# Fitting a minibinder to an acidic helical surface on a SufE family protein

A surface that mixes acidic and oily groups poses a chemical problem. Its carboxylates give up water reluctantly unless offered a charge or hydrogen bond in return, while its nonpolar patches need side chains of matching shape. The site considered here, on an archaeal SufE family protein, is such a surface: glutamates interspersed with hydrophobic residues along helices and a connecting loop. The binder is a helical miniprotein of 63 residues.

All structures and binding outcomes here are computed predictions, not measurements, and only experiments could confirm them.

Target sequence: MALSYLKEMQEALIGLEPREMLGELIEIGKGLSQLPEELCSDDNRVSGCVSEVHIIAHLDRHGNIIYEGRADSLIVRGYLAILITALSGMKPQEIVQHAEKEVMRFTSETNITVSMIQSRANAFSNVFKKMIKLAGAL

Starting binder sequence: SDAEEVARLVGLSKQKLKEKEFKASAKFANQALALTTDPDVQKQIRALLRQIFRAVRRNAASQ

The two are predicted to dock like this:
């Protein structure tokens, strides 16, 4: 269910030119309700990112994961917001077992990293890896 | 002709968008995009893709 959002986003993005895709990421990033600064710590900072990114995860009353995050870069924030929407609501075990393949496919097939500088591509990879690690700890 | 098939696929894409069948809508738009070499038509189809993308976002936000 939650991964259907990622497939719909992928199909719509795959036909856009890189500048158009980056513009859409910026608009998504502007809309993210960000993790408050007082909740940001070294423990929830994504390692390996030039820009500052923080992510936390917790379970709702039904055992579904809820992600929250903050990112300085609007493009990285846009990617983070897409993943928060796609992965929140899943069981942590589903994320650990299945999400990596779907996120990797989304990222590669949209060419979201092909036209980007290396630091941005690294940030996308490390954001996603952090989200999987958080799910594995729950 | 390719122009006729492009117009048909764009029409299907818009119909699927109205029905909130977002993946199918985007697939039809991308099929149309692959058939045309006209830059003005490509621009129109990419505007449709952005419309679909934003509709996916709005639909997710309403859930």
């Amino acid at each position: 269910m939650a991964l259907s959002y990622l497939k719909e986003m992928q199909e719509a993005l795959i036909g856009l030119e890189p500048r158009e895709m980056l513009g859409e990421l910026i608009e998504i990033g502007k809309g993210l309700s960000q993790l408050p600064e007082e909740l940001c710590s070294d423990d929830n900072r994504v390692s390996g990112c030039v820009s500052e990114v923080h992510i936390i995860a917790h379970l709702d009353r039904h055992g579904n994961i809820i992600y929250e995050g903050r990112a300085d870069s609007l493009i990285v924030r846009g990617y983070l917001a897409i993943l928060i929407t796609a992965l929140s609501g899943m069981k942590p075990q589903e994320i650990v077992q299945h999400a990596e393949k779907e996120v990797m496919r989304f990222t590669s097939e949209t060419n979201i990293t092909v036209s980007m500088i290396q630091s941005r591509a690294n940030a996308f990879s490390n954001v996603f890896k952090k989200m999987i690690k958080l799910a594995g700890a729950l | 002709s390719d122009a006729e098939e492009v117009a048909r696929l764009v029409g299907l894409s818009k119909q699927k968008l109205k029905e909130k069948e977002f993946k199918a809508s985007a697939k039809f738009a991308n099929q149309a995009l692959a058939l045309t070499t006209d830059p003005d038509v490509q621009k129109q189809i990419r505007a449709l893709l952005r419309q679909i993308f934003r509709a996916v976002r709005r639909n997710a936000a309403s859930q």

The binder's second helix lies along target residues Glu8, Glu11 and Ala12. Its third helix runs from the target's loop at Gly15, Leu16 and Glu17, past Glu20 and Glu24, to a patch formed by Tyr5, Met9, Leu13 and Ile28. Each variant is built from and compared with the reference, the best design up to that point, which at first is the starting binder. Substitutions always refer to the binder.

## R46Y

Replacing Arg46 with tyrosine is expected to reduce affinity sharply. In the reference, this third-helix arginine donates a hydrogen bond to the backbone of target Gly15, forms a salt bridge with Glu17 and lies against Glu20. The variant yields no reliable bound arrangement, so its contacts cannot be read. A neutral aromatic ring is probably a poor stand-in for a cation beside this acidic loop.

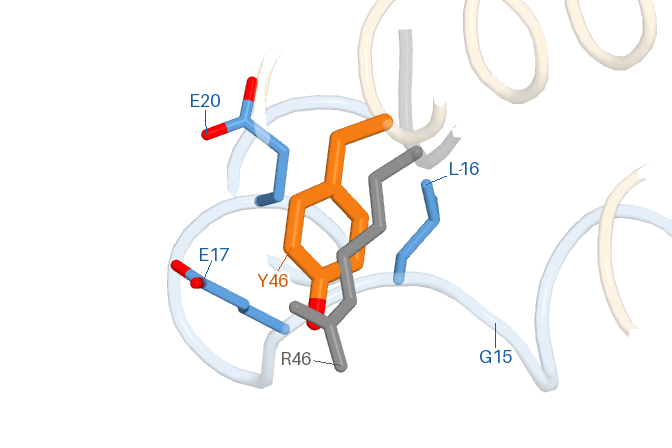
R46Y beside target Gly15, Leu16, Glu17 and Glu20, with the old side chain in gray, the new one in orange and target residues in blue. Each close-up shows one of several predicted models, with close polar atoms joined by dashes; only those that persist from model to model count as bonds in the text.

## R46K

Lysine at the same position also brings a large predicted loss. It retains the salt bridge to target Glu17 but gives up the Gly15 hydrogen bond and the contact with Glu20. Charge alone therefore seems insufficient. Arginine's broad guanidinium group can engage several partners at once, which neither lysine nor tyrosine appears able to reproduce.

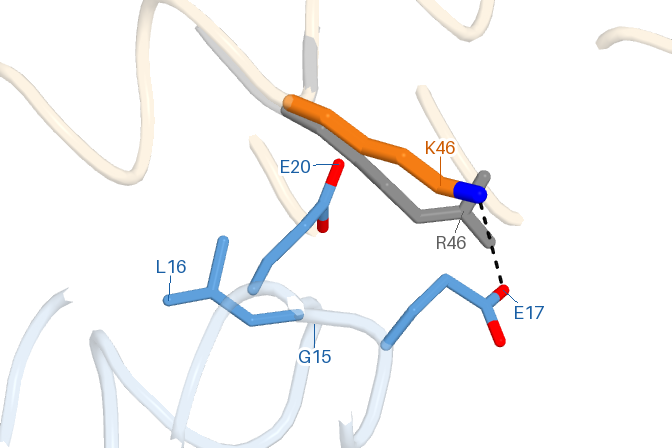
R46K with target Gly15, Leu16, Glu17 and Glu20.

## K23V

With valine in place of Lys23 on the second helix, the binder is predicted to bind more tightly. The lysine rests against target Glu11 without forming a salt bridge, whereas valine settles against Lys7 and Glu8. The carbon stems of charged residues offer useful nonpolar surface, and valine may exploit it while removing a positive charge from the neighborhood of target Lys7. K23V becomes the reference.

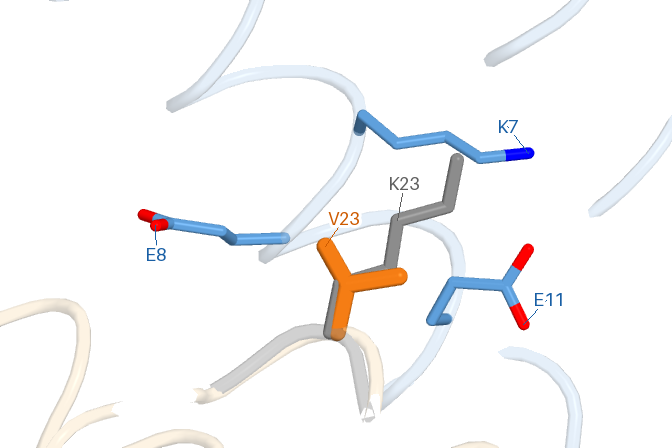
K23V near target Lys7, Glu8 and Glu11.

## N30K

Changing Asn30 to lysine is expected to reduce affinity greatly. Locally the change looks attractive: this second-helix position keeps its hydrogen bond to the backbone of target Glu11, adds a salt bridge to that residue and reaches Ile14 and Gly15.

Elsewhere, although binder Val23 picks up Glu11, Lys27 loses it, Leu33 leaves Gly15, and Arg46 loses its hydrogen bond to Gly15. The longer side chain may disturb its neighbors at a cost that the new ion pair cannot repay.

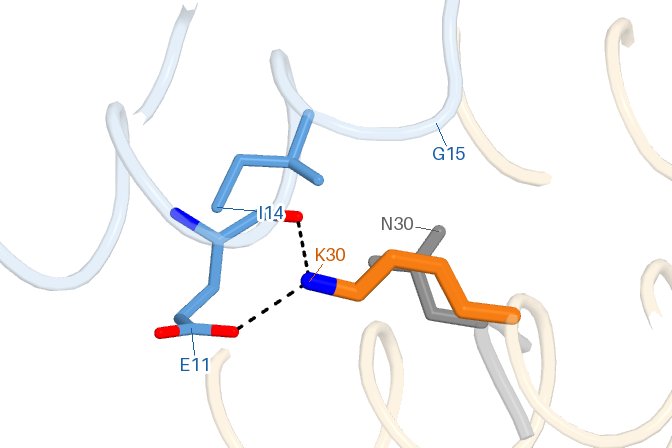
N30K alongside target Glu11, Ile14 and Gly15.

## V56H

A large predicted loss follows when Val56 becomes histidine. The valine, on the third helix, nestles among target Tyr5, Glu8 and Met9. No dependable complex emerges with histidine, whose wider, polar ring may be hard to accommodate against the target helix.

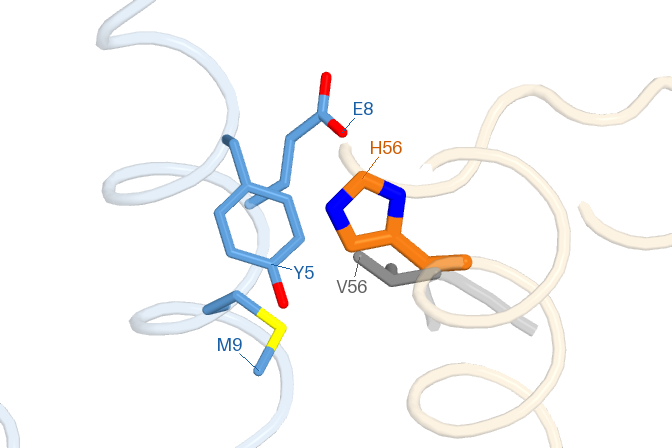
V56H among target Tyr5, Glu8 and Met9.

## A60I

The variant with isoleucine in place of Ala60 is predicted to bind far more weakly. Near the end of the third helix, alanine touches target Tyr5, and isoleucine keeps that contact while extending to Thr85. These contacts do not explain the loss. Crowding, or the lower helix propensity of a β-branched residue, could contribute.

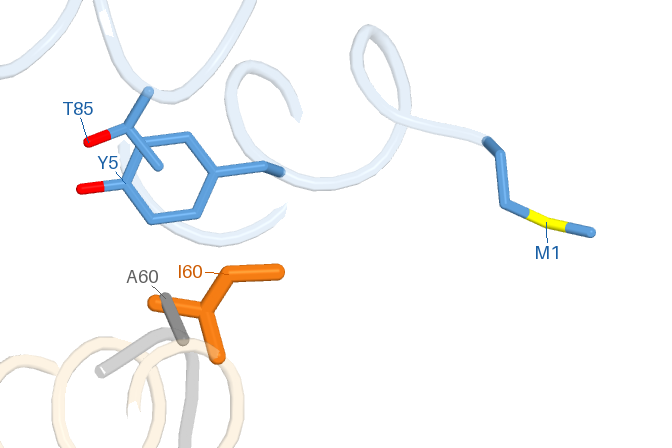
A60I with target Met1, Tyr5 and Thr85.

## F22S

Exchanging Phe22 for serine carries a steep predicted loss. The phenylalanine, on the second helix, lies against target Glu8, while serine makes no lasting contact with the target. The ring probably covers the glutamate's carbon stem in a way that a short hydroxyl side chain cannot, and it may also support the binder's own fold.

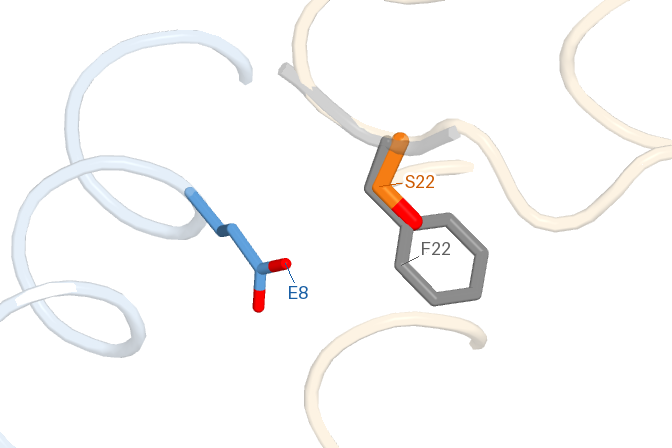
F22S next to target Glu8.

## L49E

Glutamate at position 49 is expected to reduce affinity severely. In the current reference, Leu49 on the third helix contacts target Ala12 and Gly15, a surface with almost no side chain to offer. The variant has no convincing binding mode. A carboxylate here would likely lose water without finding a compensating charge, on an already acidic site.

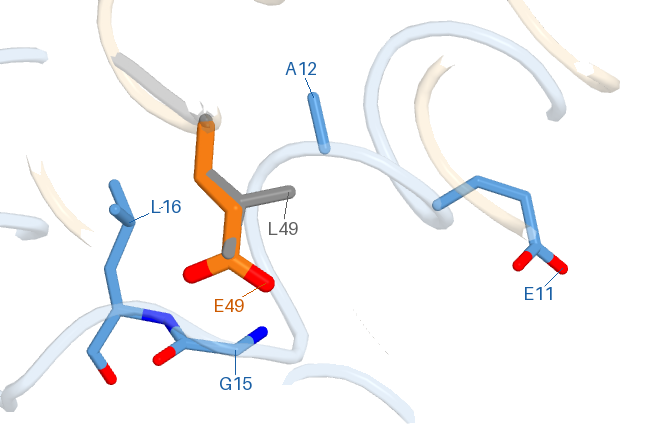
L49E laid onto the earlier design's pose, with target Glu11, Ala12, Gly15 and Leu16.

## A60E

When Ala60 becomes glutamate, the binder is predicted to bind more weakly. Like isoleucine, glutamate keeps target Tyr5 and reaches Thr85, and it gains no salt bridge. Because two chemically different replacements both fare worse than alanine, size is a plausible common cause, though the contacts do not establish it.

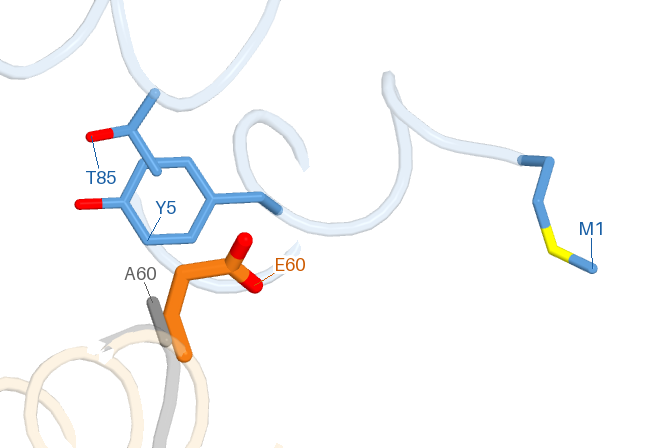
A60E with target Met1, Tyr5 and Thr85.

## R57Q

Substituting glutamine for Arg57 is expected to enhance affinity. This third-helix arginine lies over target Met9 and Ile28 with no salt bridge. Glutamine gives up Met9, keeps Ile28 and forms a hydrogen bond with Tyr5. A neutral amide with a polar partner may suit this hydrophobic patch better than an unpaired charge. The reference now carries K23V+R57Q.

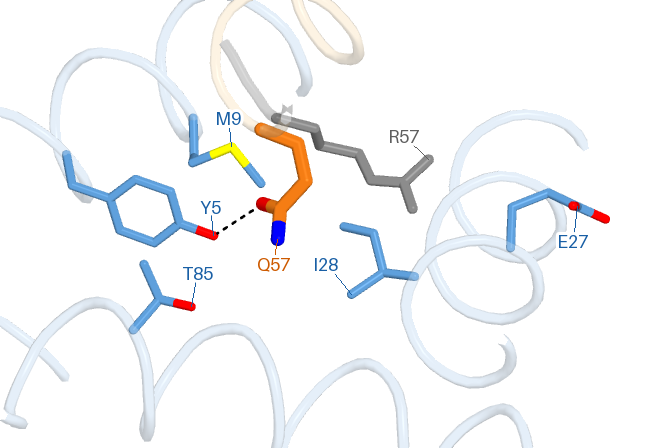
R57Q amid target Tyr5, Met9, Glu27, Ile28 and Thr85.

## L49W

Tryptophan in place of Leu49 gives a large predicted loss. Leucine sits against target Gly15 in this reference, and with tryptophan the complex can no longer be modelled with confidence. Glycine lets a partner approach the backbone closely, so the bulky indole may have nowhere to go without pushing the proteins apart.

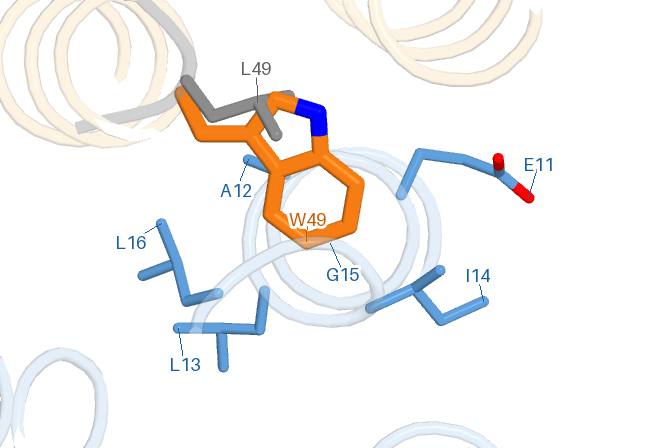
L49W laid onto the earlier design's pose, beside target residues Glu11 through Leu16.

## V56A

Trimming Val56 to alanine is expected to reduce affinity. Alanine only grazes target Tyr5, Glu8 and Met9, against which valine fits snugly. Binder Gln57 gains packing against Tyr5 and Met9, but this apparently fails to make up for the missing methyl groups.

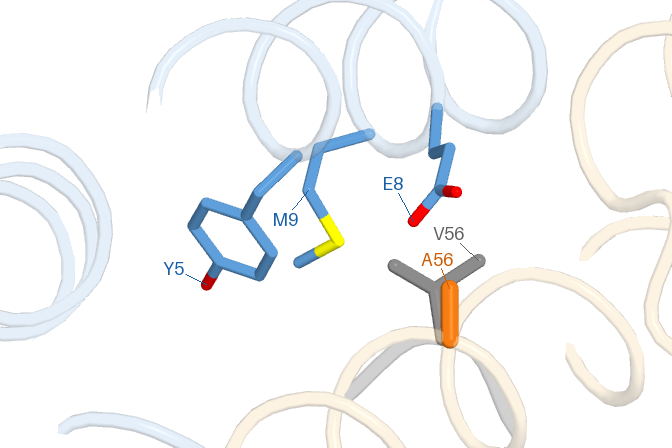
V56A among target Tyr5, Glu8 and Met9.

## V56I

Isoleucine at position 56 leaves predicted affinity essentially unchanged. It meets the same target residues as valine: Tyr5, Glu8 and Met9. Taken with the histidine and alanine variants, this suggests a preference for a medium-sized, branched aliphatic side chain. The reference keeps valine.

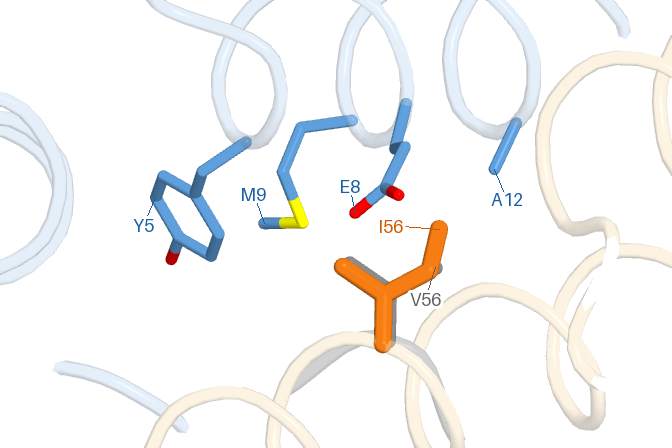
V56I with target Tyr5, Glu8, Met9 and Ala12.

## K27R

Swapping Lys27 for arginine makes no appreciable difference to predicted binding. Both residues, on the second helix, rest against target Glu11 and sit near the like charge of target Lys7. Arginine adds a salt bridge to Glu11, while binder Arg50 and Arg54 gain packing against Glu20 and Glu24, respectively. The added contacts may be worth little because exposed ion pairs compete with water, and the nearby positive charge remains. Lys27 is retained.

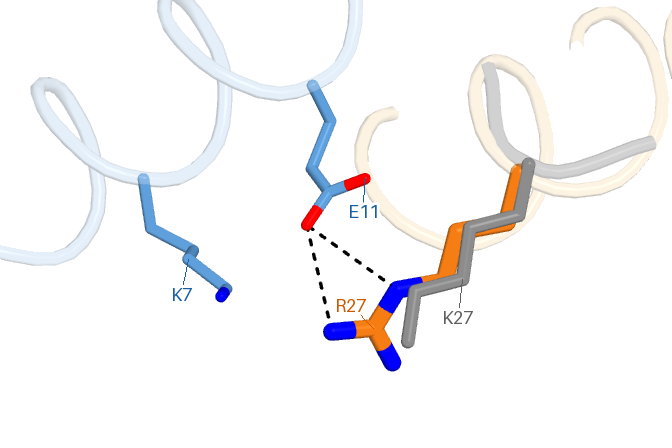
K27R near target Lys7 and Glu11.

## A26H

With histidine replacing Ala26, the binder is predicted to bind much more weakly. The alanine's methyl group fits against target Glu11 and Ala12, where the binder's second helix meets the target helix. The variant finds no trustworthy docked position, which suggests that an imidazole ring is too large for the gap.

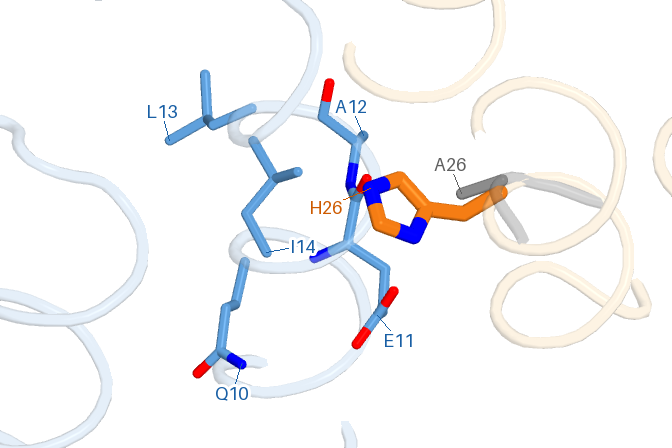
A26H laid onto the earlier design's pose, beside target residues Gln10 through Ile14.

## L49F

Phenylalanine at position 49 produces a predicted loss. It keeps target Gly15 and adds Ala12, but contacts along the binder's second helix change. Ala26 loses Ala12, Lys27 loses Glu11, and Asn30 loses its hydrogen bond to the Glu11 backbone, while Val23 gains Glu11.

The ring seems to make room for itself at that helix's expense. Together with the tryptophan and glutamate variants, this points to a space suited to an uncharged residue of about leucine's size.

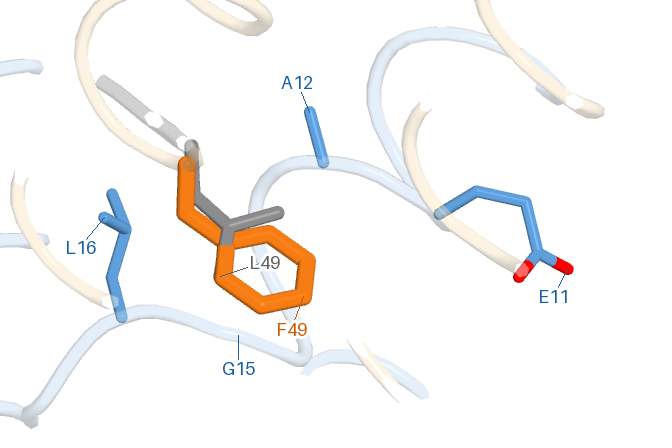
L49F with target Glu11, Ala12, Gly15 and Leu16.

## A60I on the K23V+R57Q background

Introduced into the current reference, A60I is again expected to reduce affinity, though less drastically than before. Isoleucine once more touches target Tyr5 and Thr85, where alanine touches only Tyr5. Neighboring Gln57 may influence the size of the penalty, but the contacts do not show how. Alanine stays.

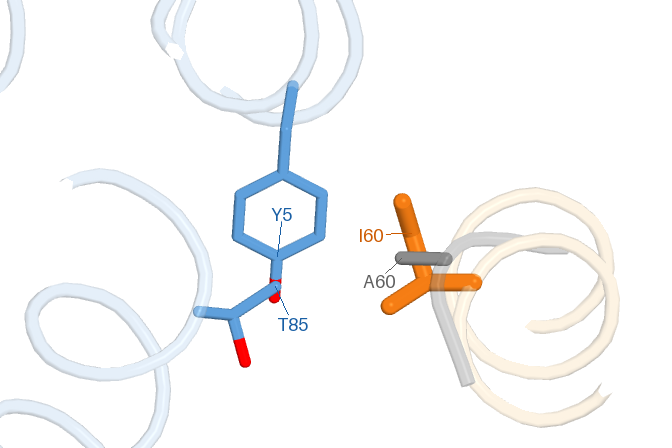
A60I with target Tyr5 and Thr85.

## F53L

Replacing Phe53 with leucine brings a predicted gain. This third-helix residue faces the heart of the target's hydrophobic patch, where phenylalanine contacts Met9, Ala12, Leu13, Glu24 and Ile28. Leucine keeps all but Ile28. The contacts alone do not account for the improvement, but a smaller, more flexible side chain may seat with less strain. F53L joins the reference.

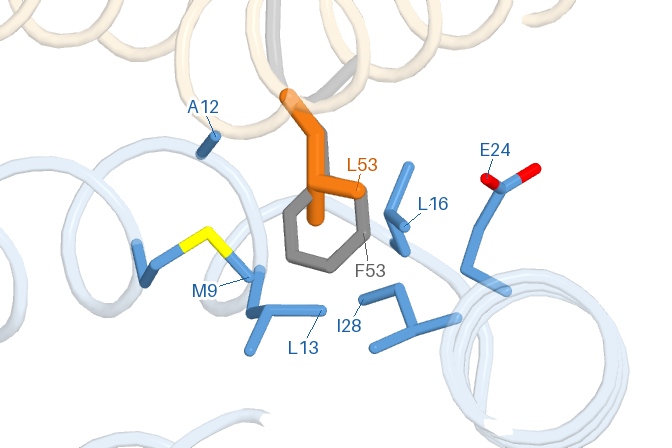
F53L among target Met9, Ala12, Leu13, Leu16, Glu24 and Ile28.

## The resulting design

The best design is K23V+R57Q+F53L. It is predicted to bind far more tightly than the starting binder, and its interface is modelled with confidence. Each retained substitution makes a side chain smaller, and two remove a positive charge that had no salt-bridge partner on the target.

Final binder sequence: SDAEEVARLVGLSKQKLKEKEFVASAKFANQALALTTDPDVQKQIRALLRQILRAVQRNAASQ

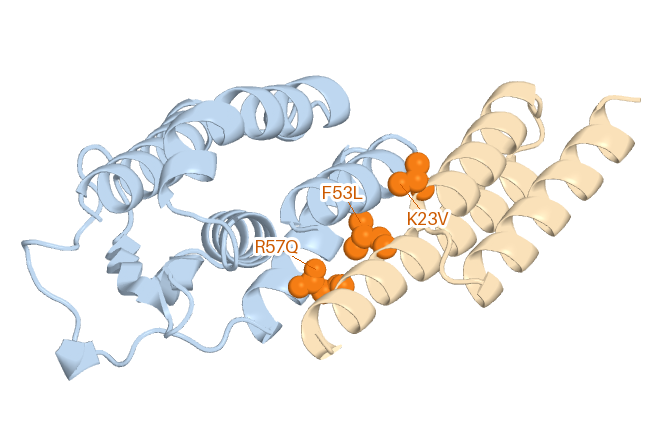
The whole final complex, with the target in pale blue, the binder in pale orange and the side chains that differ from the start as orange spheres.

## What this target wants from a binder

At the acidic loop, the predictions favor arginine at binder position 46, where it engages both target Glu17 and the Gly15 backbone. Binder Arg50 and Arg54 supply further salt bridges in the model, Arg50 to Glu20 and Glu24 and Arg54 to Glu24, although neither is varied here.

Over the hydrophobic patch and the adjoining Gly15, the predictions favor moderate aliphatic side chains: leucine at binder positions 49 and 53, and valine or isoleucine at 56. Glutamine at 57 offers a hydrogen bond to target Tyr5, and alanine is preferred at 60.

Along the second helix, the favored binder residues are phenylalanine at 22, valine at 23, alanine at 26 and asparagine at 30, which bonds to the target's Glu11 backbone. Lysine and arginine serve about equally at 27.

The predictions argue against rings at binder positions 26, 46, 49 and 56, an acid at 49, larger residues at 60, and shrinking 22 or 56. They also discourage adding positive charge simply because the target is acidic, since a new salt bridge can come with no gain, or with the loss of neighboring contacts.